Antibody Fv variants against a bacterial SCP orthologue domain

The target is a bacterial SCP orthologue domain-containing protein from Actinomycetes, and the sequence shown may be one domain of it. The site spans several strands and their adjoining loops, combining small hydrophobic residues and prolines with charged side chains.

Target sequence: MARRRISPEDGRAALAAAGPDAPRTTTATAVRYTLEELAERVPGNSVEVRVPPFGVTQCVPGPRHTRGTPPNVVETDAATWLELVTGRSTWAEATAAGKVSASGLRADLTEWLPLFPGS

Starting antibody Fv: VH: QVQLVQSGAEVKKPGASVKVSCKASGYTFTDYLINWMRQAPGQGLEWMGWILPVKETTTYADKFQGRVTFTLDTSISTAYMELSRLRSDDTAVYYCAREPFEFFSRYFDYWGQGTLVTVSS VL: DVVMTQSPLSLPVTLGQPASISCRSSQSLLASNGNTYLHWYLQKPGQSPQLLIYLASKLASGVPDRFSGSGSGTDFTLKISRVEAEDVGVYYCMQALISSYTFGQGTKLEIK

Folding the sequences together gives this model.
């Protein structure tokens, strides 16, 4: 069965309830919802964003990807990802702290974060 | 006792398609990526892409984009690779392999036994 | 694509002697978090590949400590301190920094 897109109601509830003590299912929903939002707002295949163990998406338009240029990879854990998308941490802060694995300069999401400021 | 068991050898004509299955057991199927590789006779390994079963998200190597499709059936813990418009240089052993979906991982810890696909007229 | 180049391609070794396999990448495999995404696999005759070393230097579960990996940036080495008969096969390095993962050509290790 193909996976359905998470509803804004479920996604916002999970995002509001996410935190260090949240159930795994709440964290999973928050991560997946926010990754879906990134891909919808910034569609493309030039950046791969991985948030193990919960999800992965592709985003950002880029002509080099479609001509055999390898996609840039961004990887974070769930806590870091949720801080980035809510604005509780910036890309610069997370990168300097070693909380983001990025494969190069084009793997920089500063322009598109946060997705849900003040959440 | 993690196992990945692949379907049997196939002989195909140029222009046909092939679909190789990879049945997983001994672990939670939806928690791991399935990667596909191939190895032409006497040659090295070539990565083809992966599928994440929990979301059916896929990535295909640029060389195979447009000719390969990864699918799965989670009810029987099985992944599939379909390669279309076959040519003689697609003759290879095709492997599935499991990738832990963990931060800082990206390696293949268990591999299927391989499926020989021969493309000849 | 990131090009991975192994040397030698054929490596005959006397049983009990050390062996060394080199792998070079066309670009650095170091990620912004300090990890190096270089893995080594062994394909024994008639078998599927098996993981030996991950992240350049970490031994996979069950791999004997006579195997070691080292290197950084673009230059990597797999060493076997004392080759045993079970070590025969083809050794592959693989980069996993960029999403289109790529393998070296393989190094065939044989007992002479």
């Amino acid at each position: 069965m193909a996976r359905r897109r998470i509803s804004p109601e479920d996604g916002r509830a999970a995002l509001a309830a996410a935190g260090p003590d949240a159930p795994r299912t709440t964290t999973a929903t928050a991560v997946r919802y926010t990754l879906e939002e990134l891909a919808e707002r910034v569609p493309g295949n030039s950046v791969e964003v991985r948030v193990p163990p919960f999800g992965v998406t592709q985003c950002v338009p880029g002509p080099r990807h479609t001509r055999g240029t390898p996609p840039n990879v961004v990887e974070t854990d769930a806590a870091t990802w949720l801080e980035l998308v809510t604005g509780r941490s910036t890309w610069a802060e997370a990168t300097a702290a070693g909380k983001v694995s990025a494969s190069g300069l084009r793997a920089d999401l500063t322009e598109w974060l946060p997705l849900f400021p003040g959440s | 006792q993690v196992q990945l068991v692949q379907s049997g050898a196939e002989v195909k004509k140029p222009g046909a398609s092939v679909k190789v299955s990879c049945k997983a057991s001994g672990y939670t199927f939806t928690d791991y990526l399935i990667n596909w590789m191939r190895q032409a006779p006497g040659q090295g390994l070539e990565w083809m892409g992966w599928i994440l079963p929990v979301k059916e998200t896929t990535t295909y190597a640029d060389k195979f984009q447009g000719r390969v499709t990864f699918t799965l059936d989670t009810s029987i813990s099985t992944a599939y690779m379909e390669l279309s418009r076959l040519r003689s240089d697609d003759t290879a052993v095709y492997y599935c392999a499991r990738e832990p979906f963990e931060f800082f991982s990206r390696y293949f810890d268990y591999w299927g036994q391989g499926t020989l696909v021969t493309v000849s007229s | 694509d990131v090009v991975m180049t192994q040397s030698p391609l054929s490596l005959p070794v006397t049983l009990g002697q050390p062996a060394s396999i080199s792998c070079r990448s066309s670009q650095s495999l170091l990620a912004s978090n300090g990890n190096t995404y270089l893995h080594w696999y062994l394909q024994k005759p008639g078998q599927s590949p098996q993981l030996l070393i991950y992240l350049a230097s970490k031994l996979a579960s069950g791999v004997p400590d006579r195997f070691s990996g080292s290197g950084s940036g673009t230059d990597f080495t797999l060493k076997i301190s004392r080759v045993e008969a079970e070590d025969v096969g083809v050794y592959y390095c693989m980069q996993a920094l960029i999403s289109s993962y790529t393998f070296g050509q393989g190094t065939k290790l044989e007992i002479k």

Every structure and outcome here is a computed view of the interface, with no lab measurement behind it. Binder residues carry VH or VL, and all others belong to the target. Numbering is sequential along each chain and follows no antibody scheme. Each candidate is made from the running best and compared with it.

With VH K55→E in place, the first candidate is predicted to outbind the starting design. The lysine in CDR-H2 forms a salt bridge with target E36, whereas the glutamate rests against G55 and hydrogen bonds to the backbone of V56. That hold on the strand may be worth more than the old charge pair, even though VL S99 loses its hydrogen bond to E48. The change is carried forward.

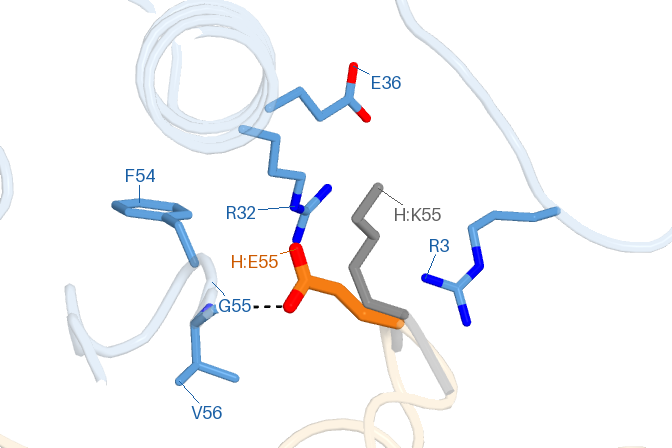
VH K55→E near target E36, G55 and V56, with the old side chain gray, the new one orange and target residues blue. These views use one predicted model apiece and draw its polar contacts as dashes; the text follows the consensus of the predictions, so the two can differ.

Introduced together, VH W50→M, VH F101→Q and VL Y101→D give a predicted affinity that is severely compromised. In the running best, VH W50 lies against V56, VH F101 covers R50, P52, P53 and G55, and VL Y101 grazes R50. The candidate cannot be placed reliably on the target, so its contacts are unknown. Removing three aromatic rings plausibly strips away too much packing surface, but their shares cannot be separated.

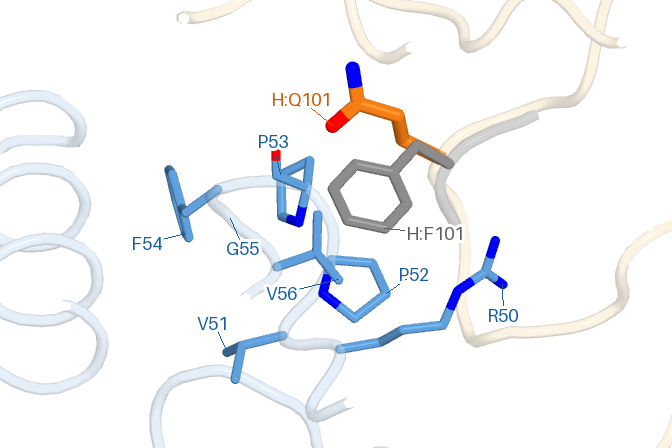
VH F101→Q, laid onto the earlier design's pose, beside target R50, P52, P53 and G55.

Modelling of VH T57→F with VL I98→T places this candidate far above the running best. The threonine in CDR-H2 touches only V56, while the phenyl ring spreads over target V56, T57 and Q58 and reaches M1 and A2 at the N-terminus. Next door, VH T58 gains a backbone hydrogen bond with M1. In CDR-L3, the smaller VL T98 keeps P71 and lets go of P70. The ring's broad coverage is the likelier source of the gain, though neither change is tested alone. Both are carried forward.

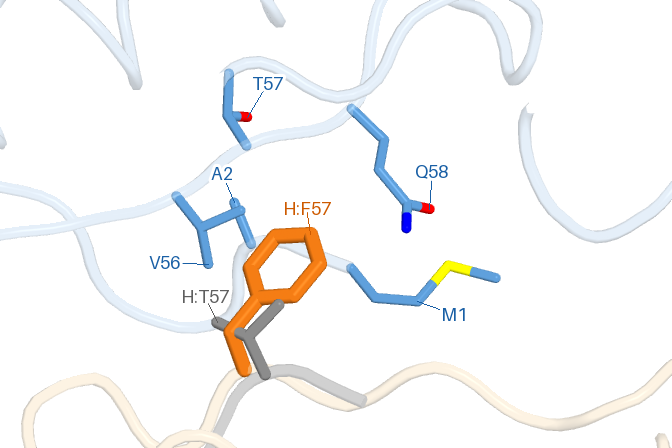
VH T57→F with target M1, A2, V56, T57 and Q58.

Within CDR-H2, VH L52→V and VH F57→L strongly disfavor predicted binding. VH V52 still meets V56, as the leucine does. VH L57 keeps target V56 and T57 but gives up M1, A2 and Q58, and the neighboring backbone bond to M1 disappears. This suggests that hydrophobic character alone cannot replace a broad ring, although the shorter VH V52 may also contribute.

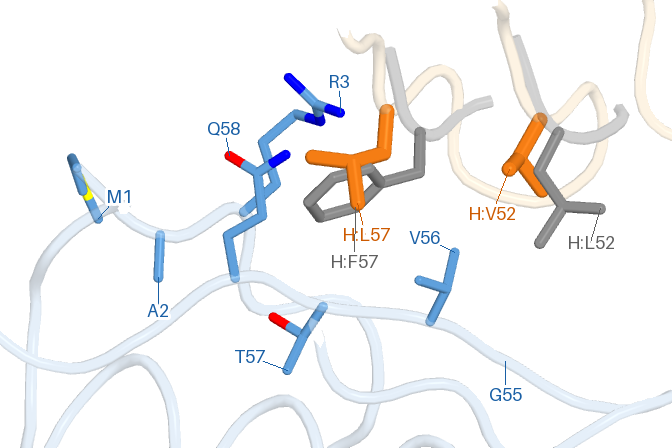
VH F57→L and VH L52→V with target M1, A2 and G55 through Q58.

Should VH F57→H and VL L97→Q be made, recognition of the target is expected to continue about unaltered. The histidine loses the N-terminal contacts but stays on V56 and Q58, adding a hydrogen bond to the latter. VL Q97 lies against S103 like the leucine and also bonds to it through its own backbone. The new polar contacts may offset the lost packing. Neither change is kept.

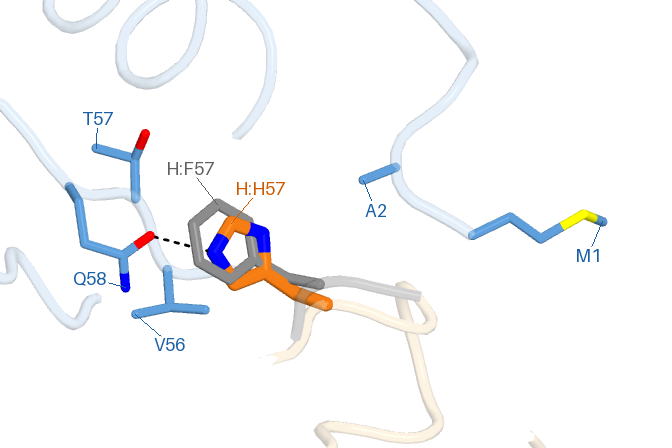
VH F57→H beside target M1, A2, V56 and Q58.

With VH E56→G, VH F57→P and VH F103→W in place, the binder is predicted to underperform the running best by a wide margin. Glycine gives up a salt bridge with R3, and proline retains only V56 from the ring's footprint. In CDR-H3, the tryptophan stays on E75 and T76 but trades P52 and D77 for K99 and V100. VH L52 and VH E55 also leave the target strand, so adjacent glycine and proline may be reshaping CDR-H2.

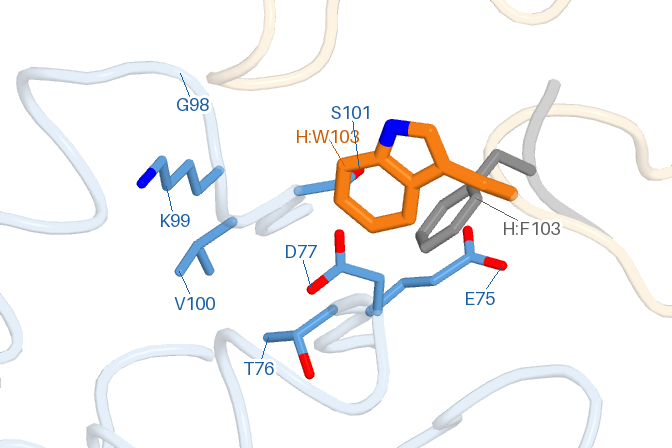
VH F103→W among target E75, T76, D77, K99 and V100.

Introduced alone, VH F101→T gives a lower computed affinity. The short threonine keeps P52 and P53 but misses R50 and G55. The pose also shifts, with VH E55 leaving G55 and V56 to pair with R32. The phenyl ring seems to help seat the binder as well as cover this proline-rich patch.

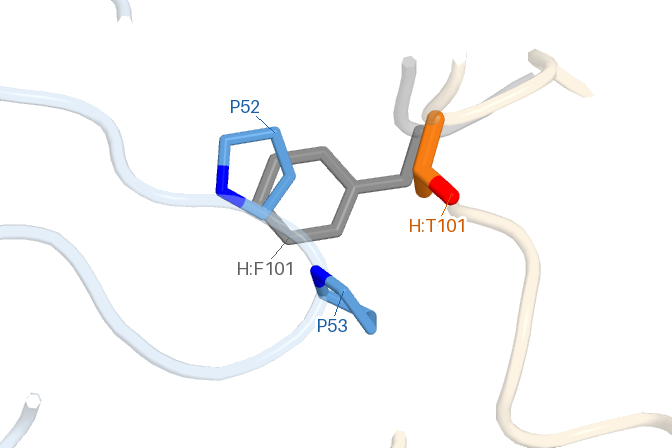
VH F101→T near target P52 and P53, with the old binder laid onto the new pose.

Prediction places the combination of VH F57→V, VH R106→H and VL S100→D far below the running best. Valine reaches only V56, and the backbone bond from VH T58 to M1 is lost. Histidine replaces the arginine's salt bridge to E75 with hydrogen bonds to E75 and R50. Where the serine only brushes T69 and P70, VL D100 pairs with R64, bonds to H65 and touches P71. These added contacts apparently cannot make up for losing the ring and the positive charge together.

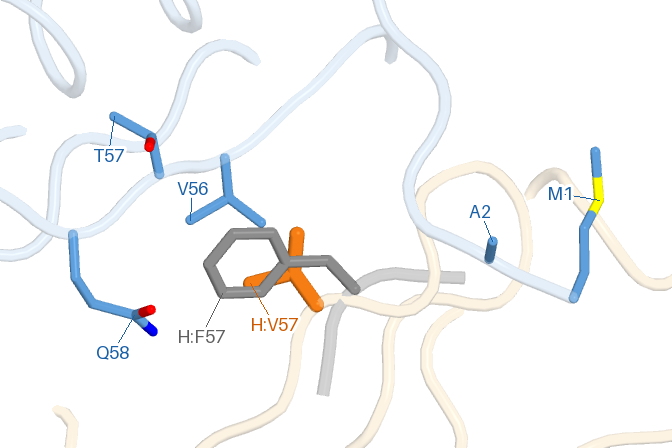
VH F57→V with target M1, A2 and V56 through Q58.

VH V54→A, VH F57→W and VH F103→P together favor binding in the model. VH position 54 makes only glancing contact with either side chain. The tryptophan covers the same target residues as phenylalanine, with a larger ring. Proline keeps P52 and D77 and releases E75 and T76, while neighboring VH F104 gains packing and a backbone hydrogen bond with E75. VH E55 exchanges its strand contacts for a salt bridge with R32. The gain could come from the larger ring, the resettled CDR-H3 or both, and all three changes are carried forward.

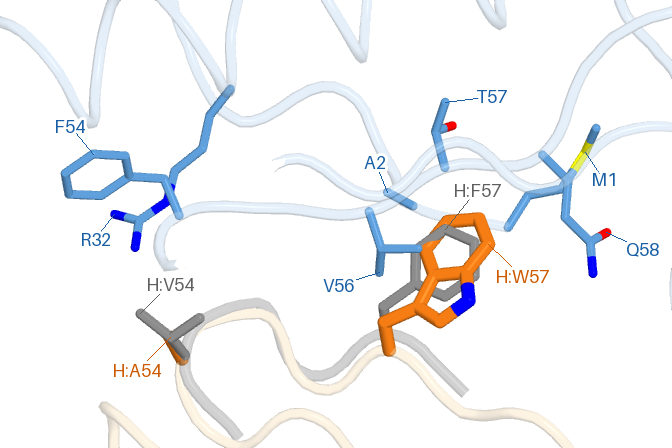
VH F57→W and VH V54→A with target M1, A2, R32, F54 and V56 through Q58.

Should VH D31→G and VL L97→F be made, predicted recognition stays about the same. Glycine removes a CDR-H1 salt bridge with R24, and VH F101 slips off R50. VL F97 keeps the contact with S103 and adds a backbone hydrogen bond, but its ring finds no new partner. Either the lost contacts matter little or the changes cancel, and the running best stands.

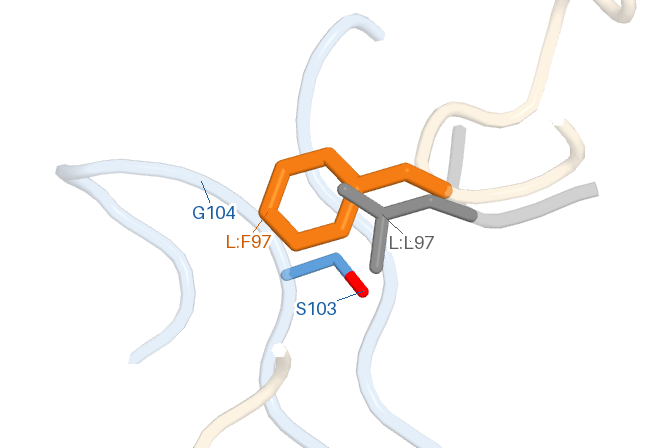
VL L97→F beside target S103 and G104.

With VH F101→L in place, the modelled binder falls far short of the running best. Leucine holds P52 and P53 but loses R50 and G55. Elsewhere, VL Y37 loses its hydrogen bond to S101 and VH E55 comes close to the like-charged E36. Since leucine is also hydrophobic, the flat shape and reach of phenylalanine are probably what this patch needs.

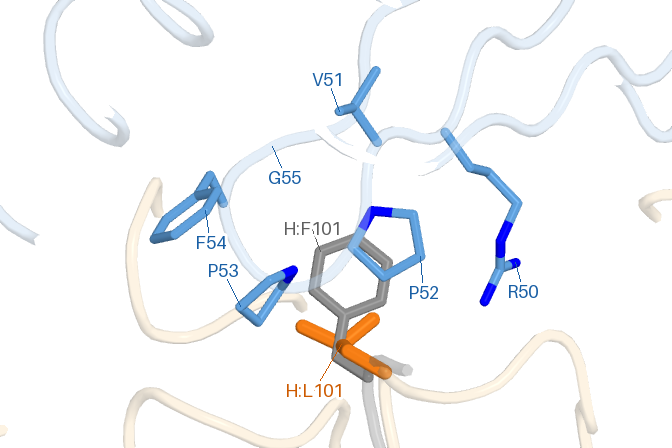
VH F101→L against the target stretch from R50 to G55.

Introduced as a pair, VH E55→N and VL S99→T give a reduced predicted affinity. The glutamate has a salt bridge with R32 and a backbone hydrogen bond to R5, while the neutral asparagine only skims R3, G55 and V56. VL T99 preserves the serine's packing and hydrogen bond at P70 and adds contact with T69. The lost charge pair is the more plausible cause, though it is not isolated.

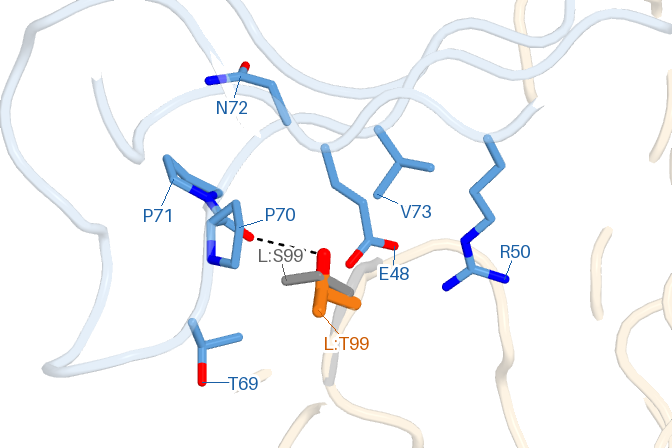
VL S99→T near target T69, P70 and P71.

Modelling of VH R106→L puts it far below the running best. The arginine forms a salt bridge with E75 despite sitting near the positive R50. With leucine, no dependable arrangement of the complex emerges. A nonpolar side chain presumably suits this charged spot poorly, and pairing with E75 seems to outweigh any repulsion from R50.

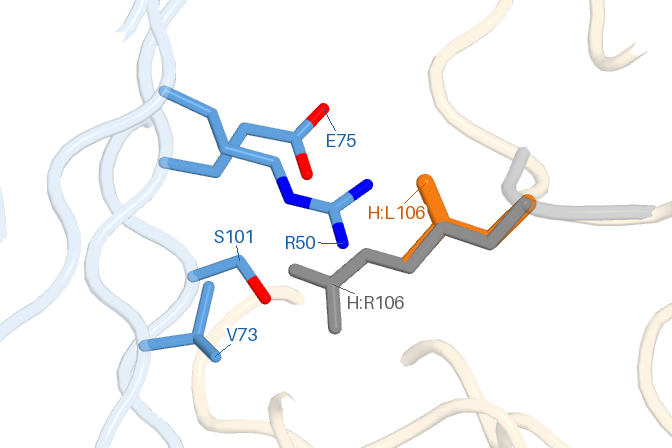
VH R106→L, laid onto the earlier design's pose, with target R50, V73, E75 and S101.

Within CDR-H3, VH E102→D and VH F104→A are computed to disfavor binding strongly. Either acid at VH position 102 makes only marginal contact with P52 and E75. The phenylalanine, however, lies across E75, T76 and S101 and bonds to E75 through its backbone, while alanine makes no lasting contact. VH P103 also moves from P52 and D77 to E75. Loss of the ring probably accounts for most of the drop.

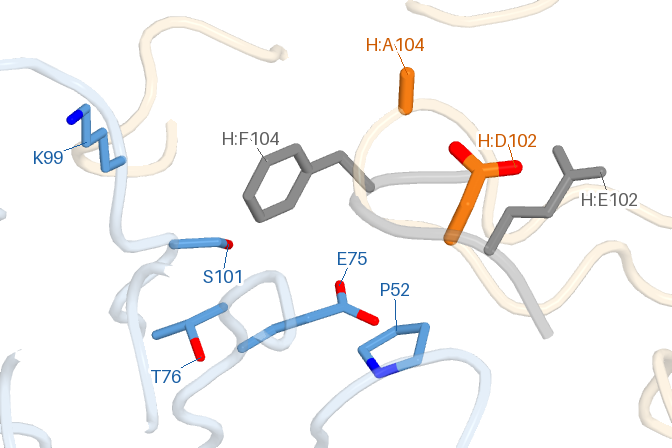
VH F104→A and VH E102→D with target P52, E75, T76 and S101.

Should VH F101→H be made, recognition is expected to deteriorate. Histidine keeps only P53 from the phenylalanine's patch, and VH P103 loses P52. A smaller, more polar ring is apparently an incomplete substitute on this surface.

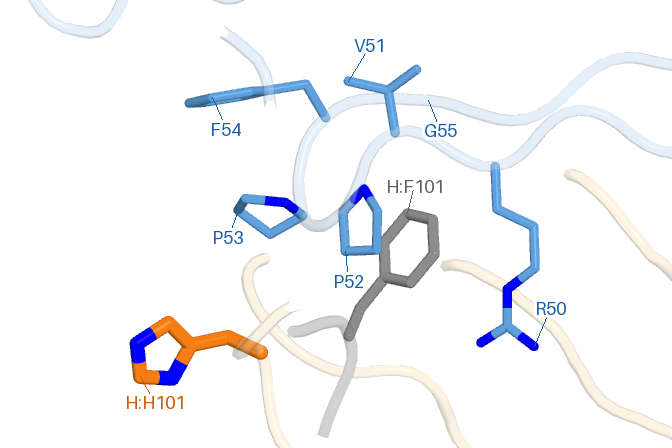
VH F101→H beside target R50, P52, P53 and G55.

With VH T59→A, VH F104→Y and VL Y37→I in place, the binder is predicted to trail the running best by a large margin. VH position 59 has little contact before or after. VH Y104 stays on E75 and S101 and adds a hydrogen bond to the E75 backbone, but loses T76. VL I37 cannot supply the tyrosine's hydrogen bond to S101, and nearby VL S32 loses its backbone pairing with A102. A loosened CDR-L1 is one reasonable explanation, though the VH changes may share the cost.

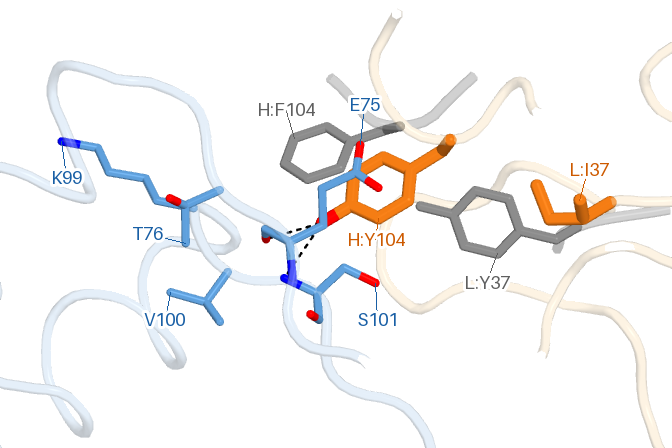
VH F104→Y and VL Y37→I with target E75, T76 and S101.

The best design overall is the candidate that adds VH V54→A, VH F57→W and VH F103→P to the retained VH K55→E and VL I98→T. It ranks far above the start in predicted binding, and its interface is modelled with confidence.

Final sequence: VH: QVQLVQSGAEVKKPGASVKVSCKASGYTFTDYLINWMRQAPGQGLEWMGWILPAEEWTTYADKFQGRVTFTLDTSISTAYMELSRLRSDDTAVYYCAREPFEPFSRYFDYWGQGTLVTVSS VL: DVVMTQSPLSLPVTLGQPASISCRSSQSLLASNGNTYLHWYLQKPGQSPQLLIYLASKLASGVPDRFSGSGSGTDFTLKISRVEAEDVGVYYCMQALTSSYTFGQGTKLEIK

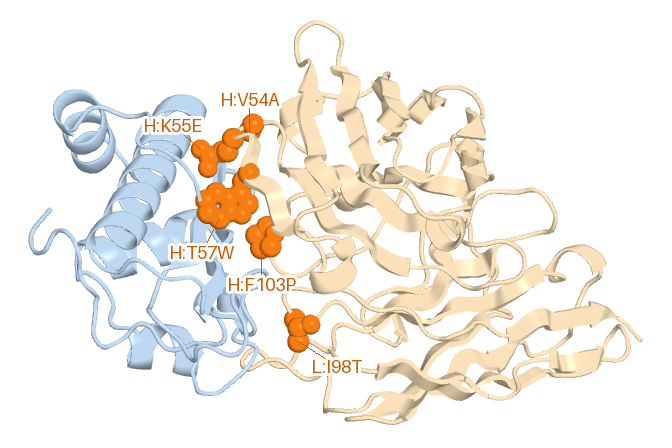
The whole final complex, with the target pale blue, the binder pale orange and side chains that differ from the start as orange spheres.

The predictions favor a binder that lays aromatic rings over this site and pairs with selected charges. The clearest evidence, from single changes, supports phenylalanine at VH 101 over R50, P52, P53 and G55, and arginine at VH 106 against E75. Glutamate is preferred to lysine at VH 55 and pairs with R32 in the final design. Combined changes point to a ring at VH 57, with tryptophan spanning the N-terminus and V56 through Q58 in the best design. They also support keeping VH F104 on E75 and T76, and VL Y37 as a hydrogen bond partner for S101. VL 97 appears tolerant of varied side chains.

The predictions argue against threonine, leucine or histidine at VH 101, leucine at VH 106, and removing several interface aromatics at once. Less directly, they disfavor small or aliphatic residues at VH 57, alanine at VH 104 and loss of the negative charge at VH 55.